User: The target is the MD-2-related lipid-recognition domain-containing protein from Spodoptera.

Target sequence: MVKYSTSVIFISIALLVTTSEVEYGEFDLRVVSYEVCKAPKKINCCDVTAYTYDNIWIKYDVTTKENMTAIKALFVGSLNNKELIRFRVNDMCTHIFFKPLVLAAFNLTDSCGVFKGHHAFRIDVRATTRNLYGGKFMYGNWSYRVSFFNDKCNLHCGIMKLAVTPKKKIEALF

Starting minibinder: MDYELIIDQDNFEIYVNKDLPPKTIIKLLKFLIQFLDRAFEILIKNGIVSPASLKFYKIMKEILEKEIKKLKEMLQ

Model: Every structure and binding outcome here is computed, and none is measured.

User: Consider F to Q at position 31 and S to V at position 53 of the binder. Do they raise, lower or preserve binding?

Model: They raise predicted binding, and this variant becomes the best design so far. In the first helix, Q31 keeps phenylalanine's contacts with the target's Y24, Y133, F137 and M138, while its amide adds a hydrogen bond to the M138 backbone. In the second helix, V53 rests against the target's I96 and F97, which serine only grazes. Either substitution could be responsible.

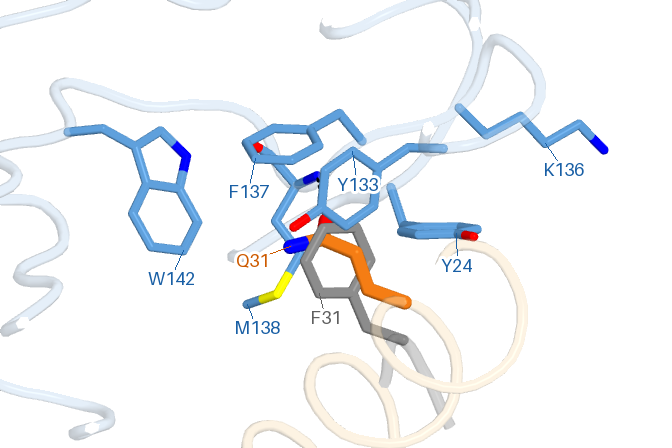
F to Q at position 31 near target Y24, Y133 and M138, with the old side chain gray, the new one orange and target residues blue. Throughout, dashed lines are the polar contacts of just the one model drawn; the discussion ignores those that don't recur across predictions.

User: With Y to W at position 15, N to V at position 17 and F to T at position 35, is the binder stronger or weaker?

Model: Weaker, in the prediction. Positions 15 and 17, on the second strand, keep their backbone pairing with the target's R86 and L84, but valine cannot make asparagine's hydrogen bond to the target's E83 backbone. In the first helix, the smaller T35 loses the target's L132. Both losses may contribute.

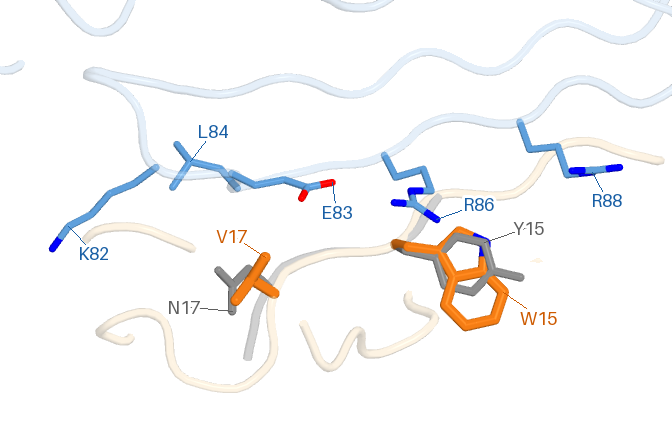
Y to W at position 15 and N to V at position 17, beside target E83, L84 and R86.

User: Do R to Q at position 38 and I to V at position 42 do anything to binding?

Model: Not really, they are predicted to be neutral and are not kept. Both sit in the first helix. Q38 gives up arginine's hydrogen bonds to the target's N131 but still touches L132 and G134, and V42 still meets the target's L101. Those hydrogen bonds appear dispensable.

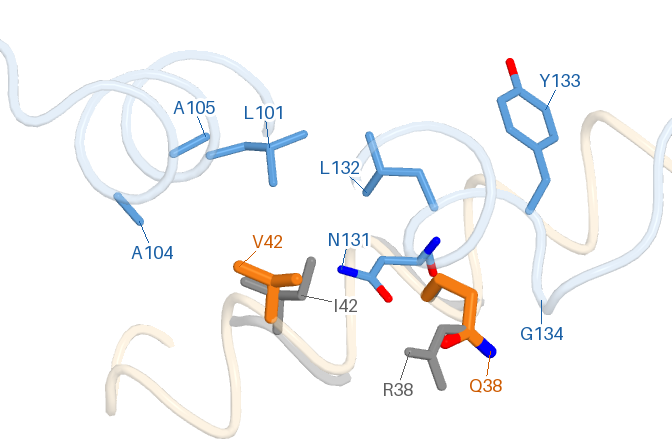
R to Q at position 38 and I to V at position 42, near target L101, N131 and L132.

User: Describe the change in affinity from L to F at position 20, A to S at position 52 and Y to I at position 57.

Model: Predicted affinity rises, making this the best design so far. The larger F20, in the loop after the second strand, covers the target's E83 as well as K82 and L84. In the second helix, I57 settles against the target's F97, which tyrosine hardly reaches, while S52 loosens on I96. Better nonpolar packing at 20 or 57 is a plausible cause.

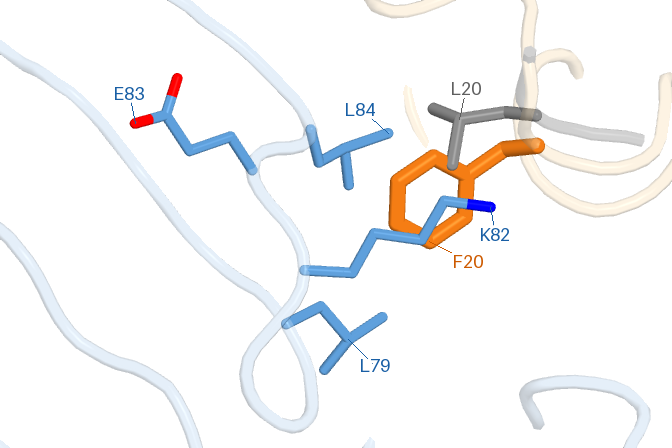
L to F at position 20, beside target K82, E83 and L84.

User: Is a variant with L to Y at position 32 and I to N at position 42 expected to keep, gain or lose binding?

Model: It is expected to lose a great deal. In the first helix, Y32 touches the target's I85 but loses F87, and N42 gives up isoleucine's light contacts around the target's L101 and L132. The binder's L36 also leaves the target's F97. Both substitutions bring polar groups to largely greasy surfaces, which may explain the drop.

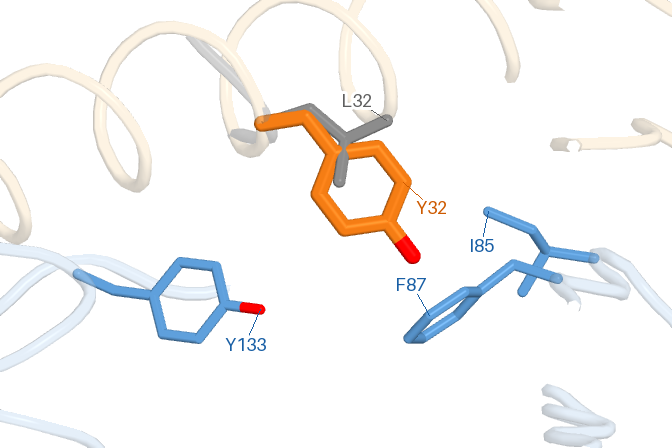
L to Y at position 32, near target I85, F87 and Y133.

User: Is binding better after L to V at position 32 and A to G at position 39?

Model: No, it is predicted to be unchanged, so neither is kept. Both first-helix residues shrink: V32 now only brushes the target's I85 and F87, and G39 its F97 and L101. This face seems to tolerate a little empty space.

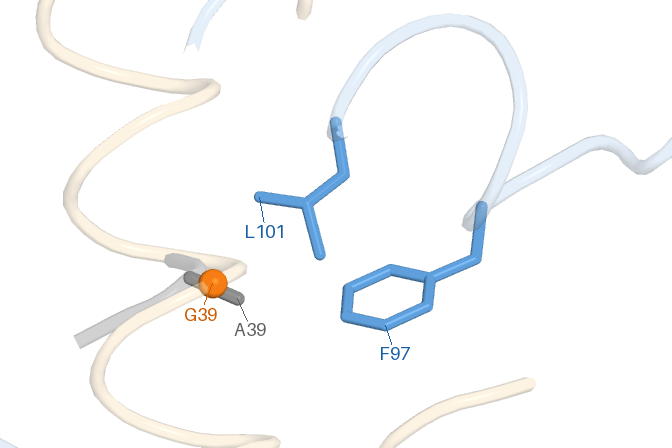
A to G at position 39, facing target F97 and L101.

User: Consider K to G at position 23, L to M at position 28 and F to Y at position 56. What happens to binding?

Model: They lower predicted binding. In the first helix, G23 loses a faint contact with the target's E21, and M28 trades the target's M138 for T18. The binder's K27 also loses its salt bridge to E21. In the second helix, Y56 keeps phenylalanine's partners, the target's H95, I96 and F97. The rearrangement around the target's N-terminal stretch may be the cost.

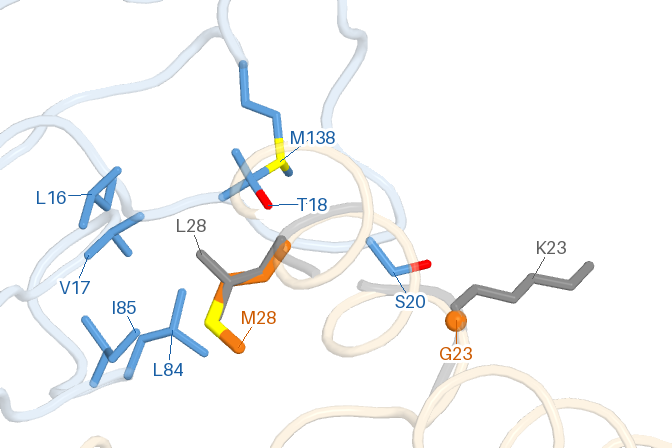
L to M at position 28 and K to G at position 23, near target T18, L84, I85 and M138.

User: Would A to I at position 39 and I to V at position 48 make a stronger or weaker binder?

Model: A weaker one, as modelled. Despite its size, I39 touches only the target's F97, whereas alanine also reaches L101. V48, in the loop between the helices, loses the target's P100. Crowding at 39 and a shorter reach at 48 could both matter.

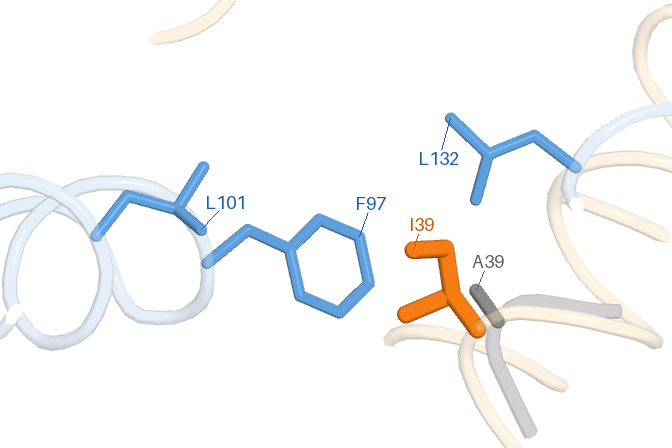
A to I at position 39, near target F97, L101 and L132.

User: Do D to I at position 10 and L to F at position 28 affect binding at all?

Model: Yes, they are predicted to weaken it. In the turn between the strands, I10 loses aspartate's backbone hydrogen bond to the target's H95. F28 keeps leucine's partners and adds the target's W142, but the binder's L32 comes off the target's F87. The larger ring may disturb the neighboring fit.

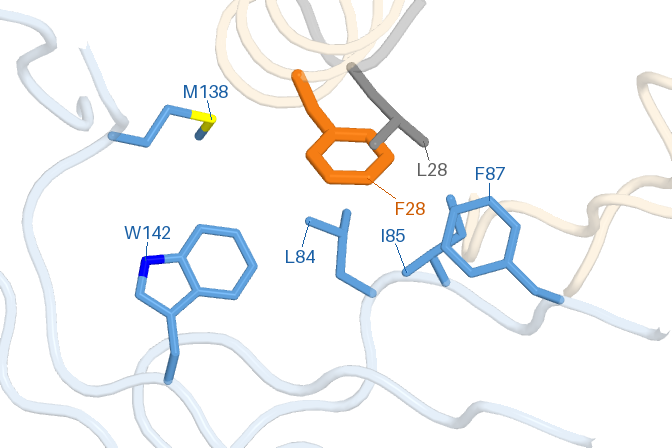
L to F at position 28, among target L84, I85, M138 and W142.

User: How does affinity change with F to D at position 12, D to E at position 19 and K to Y at position 27?

Model: Predicted affinity falls. On the second strand, D12 hydrogen-bonds to the target's H95 but abandons F87, V89 and F98, and the adjacent turn loses its backbone bonds to the target. A charge probably suits this hydrophobic patch poorly. Y27 also forfeits lysine's salt bridge to the target's E21, while E19, in the loop, remains barely involved.

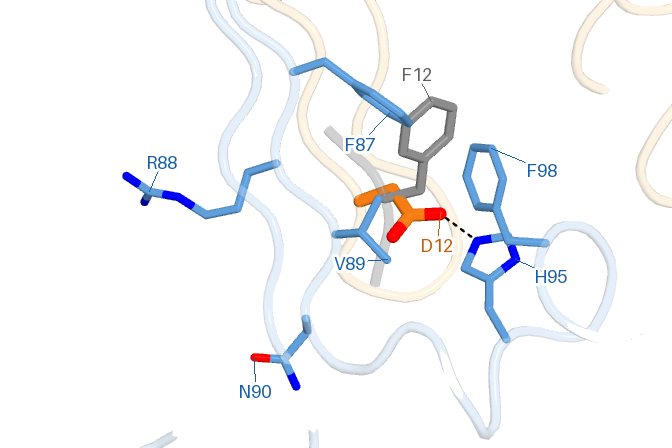
F to D at position 12, near target F87, V89, H95 and F98.

User: Should Y to F at position 3 and R to D at position 38 keep, gain or lose binding?

Model: They are likely to keep it, and the best design so far stands. On the first strand, F3 lacks the hydroxyl that bonds to the target's E83 but lies along E83 to R86. D38 replaces arginine's bonds to the target's N131 with bonds to the Y133 and G134 backbone. Even a charge reversal seems acceptable here.

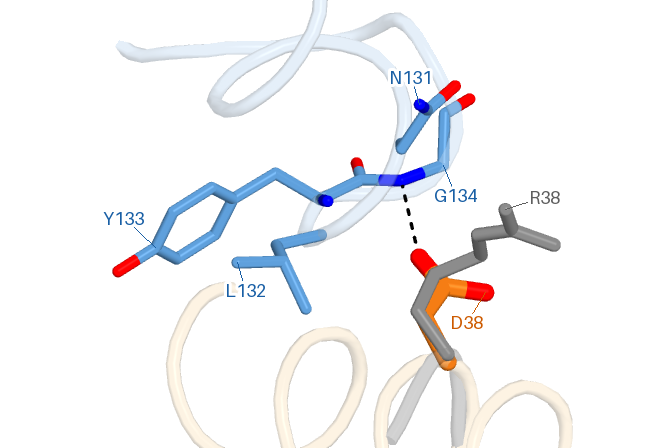
R to D at position 38, beside target N131, L132, Y133 and G134.

User: Is binding better after T to S at position 24, K to R at position 27 and L to H at position 43?

Model: No, it is predicted to be worse. All three lie in the first helix. S24 loosens on the target's V22, and R27, though still positive, loses the salt bridge to the target's E21. H43 adds hydrogen bonds to the target's I96 and F97 backbone, but the binder's N46 and I48 lose the target's A104 and P100. The new bonds apparently fail to offset these losses.

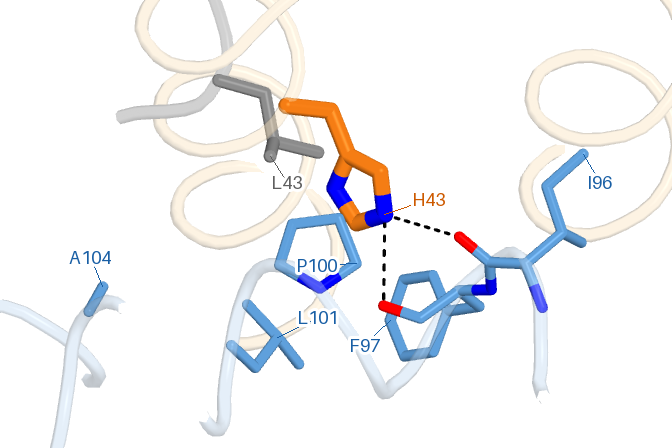
L to H at position 43, near target I96, F97, P100 and L101.

User: Consider A to F at position 39 and F to M at position 56. Is binding raised, lowered or preserved?

Model: Lowered, in the prediction. F39 loses the target's L101, as isoleucine does. M56 holds only the target's I96, where the aromatic ring also spans H95 and F97. The binder's Q34 loses its hydrogen bonds too, so bulk at 39 may be shifting the first helix.

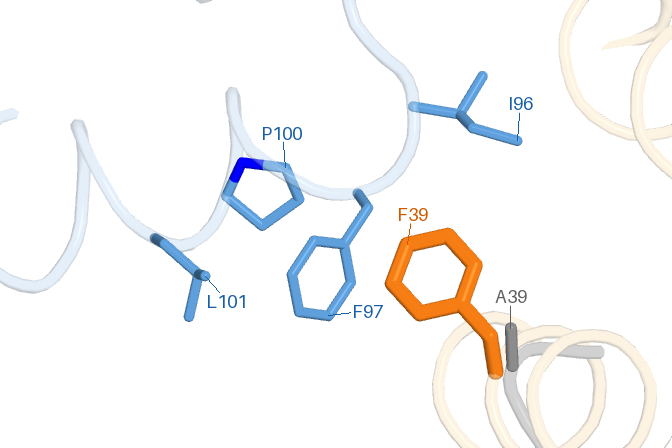
A to F at position 39, near target F97, P100 and L101.

User: With N to G at position 11 and F to L at position 12, would you call the binder stronger or weaker?

Model: Stronger, as computed, and this becomes the best design so far. G11, in the turn, keeps the backbone bond to the target's N90 but loses asparagine's packing there. L12 retains the target's F98 while giving up F87, V89 and H95. The contacts do not explain the gain. Glycine may ease the turn, and leucine, unlike aspartate, keeps position 12 hydrophobic.

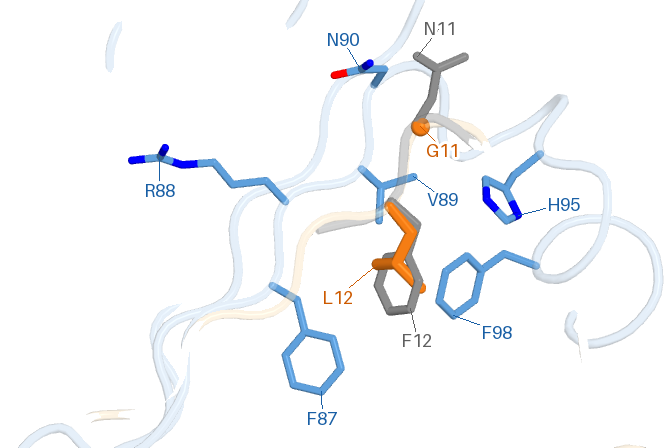
F to L at position 12 and N to G at position 11, near target F87, N90 and F98.

User: Do E to I at position 13 and A to M at position 39 do anything to binding?

Model: Yes, they weaken predicted binding. On the second strand, I13 keeps the backbone pairing with the target's R88, though it removes a negative charge near that arginine. M39 adds the target's L132 to F97 and L101, but the binder's F35 comes off F97. Each enlargement at 39 accompanies a decline, suggesting limited room, although none is tested alone.

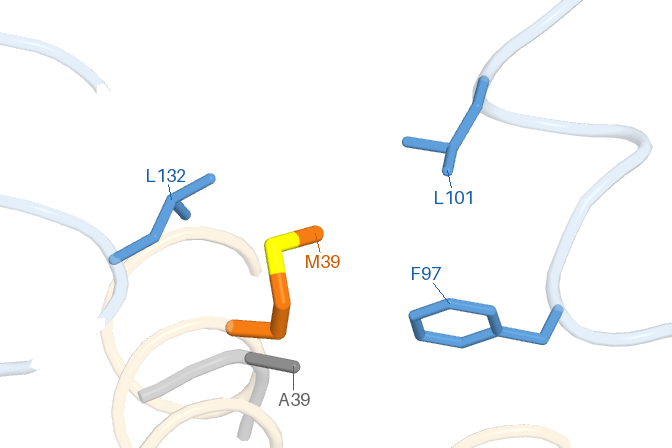
A to M at position 39, among target F97, L101 and L132.

User: Describe the change in affinity from Q to M at position 34 and L to I at position 43.

Model: Predicted affinity holds steady, and neither is carried forward. In the first helix, M34 loses glutamine's hydrogen bonds to the target's Y24 and Y133, instead lying against Y133 and G134. I43 reaches the target's F97 and L101 as well as P100. Extra packing may balance the lost bonds.

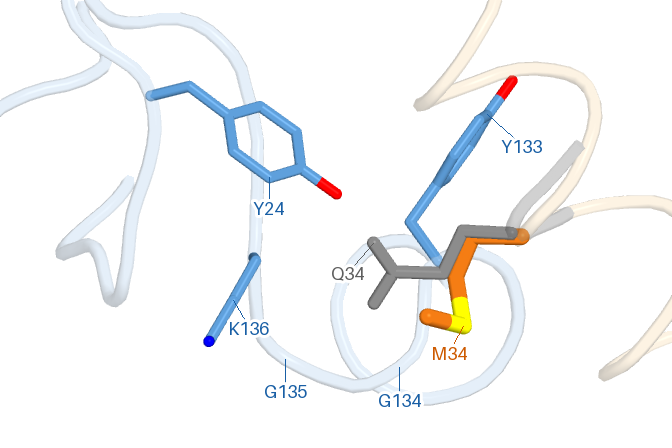
Q to M at position 34, near target Y24, Y133 and G134.

User: Is a variant with R to N at position 38 and L to I at position 43 expected to keep, gain or lose binding?

Model: It is likely to keep it, so the best design so far stays. N38 retains only the target's L132 and none of arginine's hydrogen bonds, while I43 again spreads across the target's F97, P100 and L101. This supports the inference that 38 is permissive.

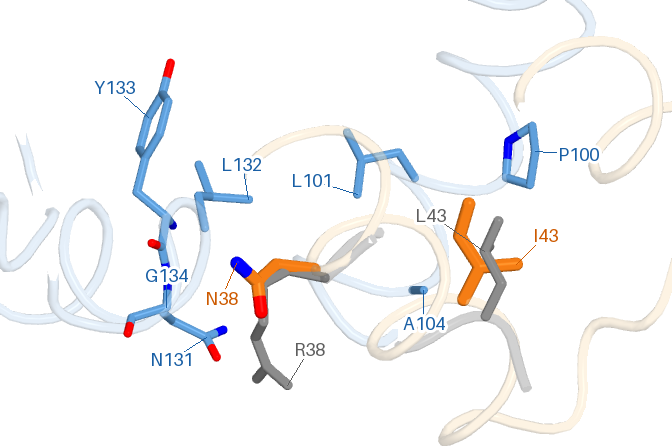
R to N at position 38 and L to I at position 43, near target P100, L101, N131 and L132.

User: Is binding better after Y to E at position 15, L to T at position 28 and L to I at position 43?

Model: No, the prediction is worse. E15 gains a salt bridge to the target's R88 but loses tyrosine's packing against R86. The small, polar T28 scarcely reaches the target's L84 and I85 and loses M138. I43 behaves as in the two neutral variants, which points toward 15 or 28.

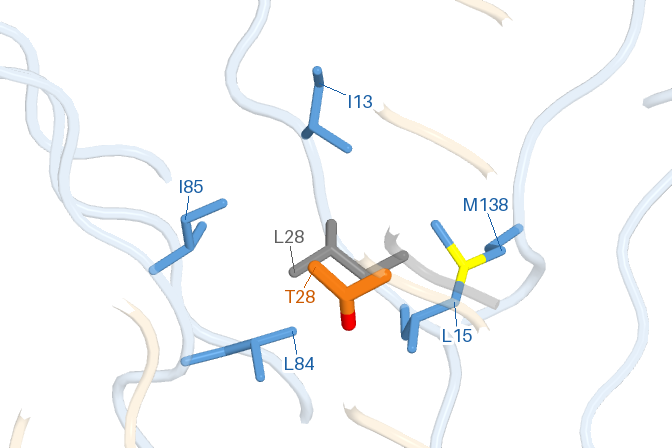
L to T at position 28, near target L84, I85 and M138.

User: Which design comes out best, and what does this target want?

Model: The best is the fourteenth variant, predicted to bind far better than the start. It carries G11, L12, F20, Q31, S52, V53 and I57.

Its sequence is: MDYELIIDQDGLEIYVNKDFPPKTIIKLLKQLIQFLDRAFEILIKNGIVSPSVLKFIKIMKEILEKEIKKLKEMLQ

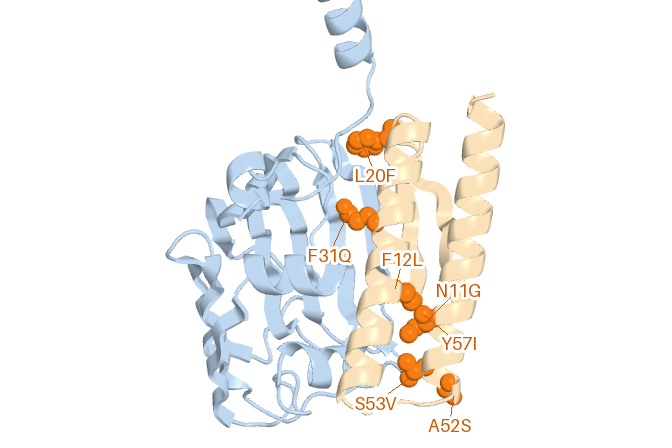
The final complex, with the target pale blue, the binder pale orange and side chains that differ from the start as orange spheres.

The predictions favor a binder that pairs its backbone at 11, 13, 15 and 17 with the target's edge from L84 to N90, with hydrophobic side chains at 12, 14 and 20, tyrosine at 15 and asparagine at 17. In the first helix, they favor leucine at 28 and an aliphatic residue at 32 against the target's I85, lysine at 27, and glutamine at 31 to reach the target's M138 backbone. The target's I96, F97 and L101 suit nonpolar partners: F35, L36, V53, F56 and I57, with a small residue at 39.

Position 38 accepts varied polar side chains, and 43 accepts leucine or isoleucine. The predictions disfavor bulk at 39, charge at 12, replacing L28 and, most sharply, tyrosine at 32 combined with asparagine at 42. Since every variant combines substitutions, these preferences for individual positions remain inferences.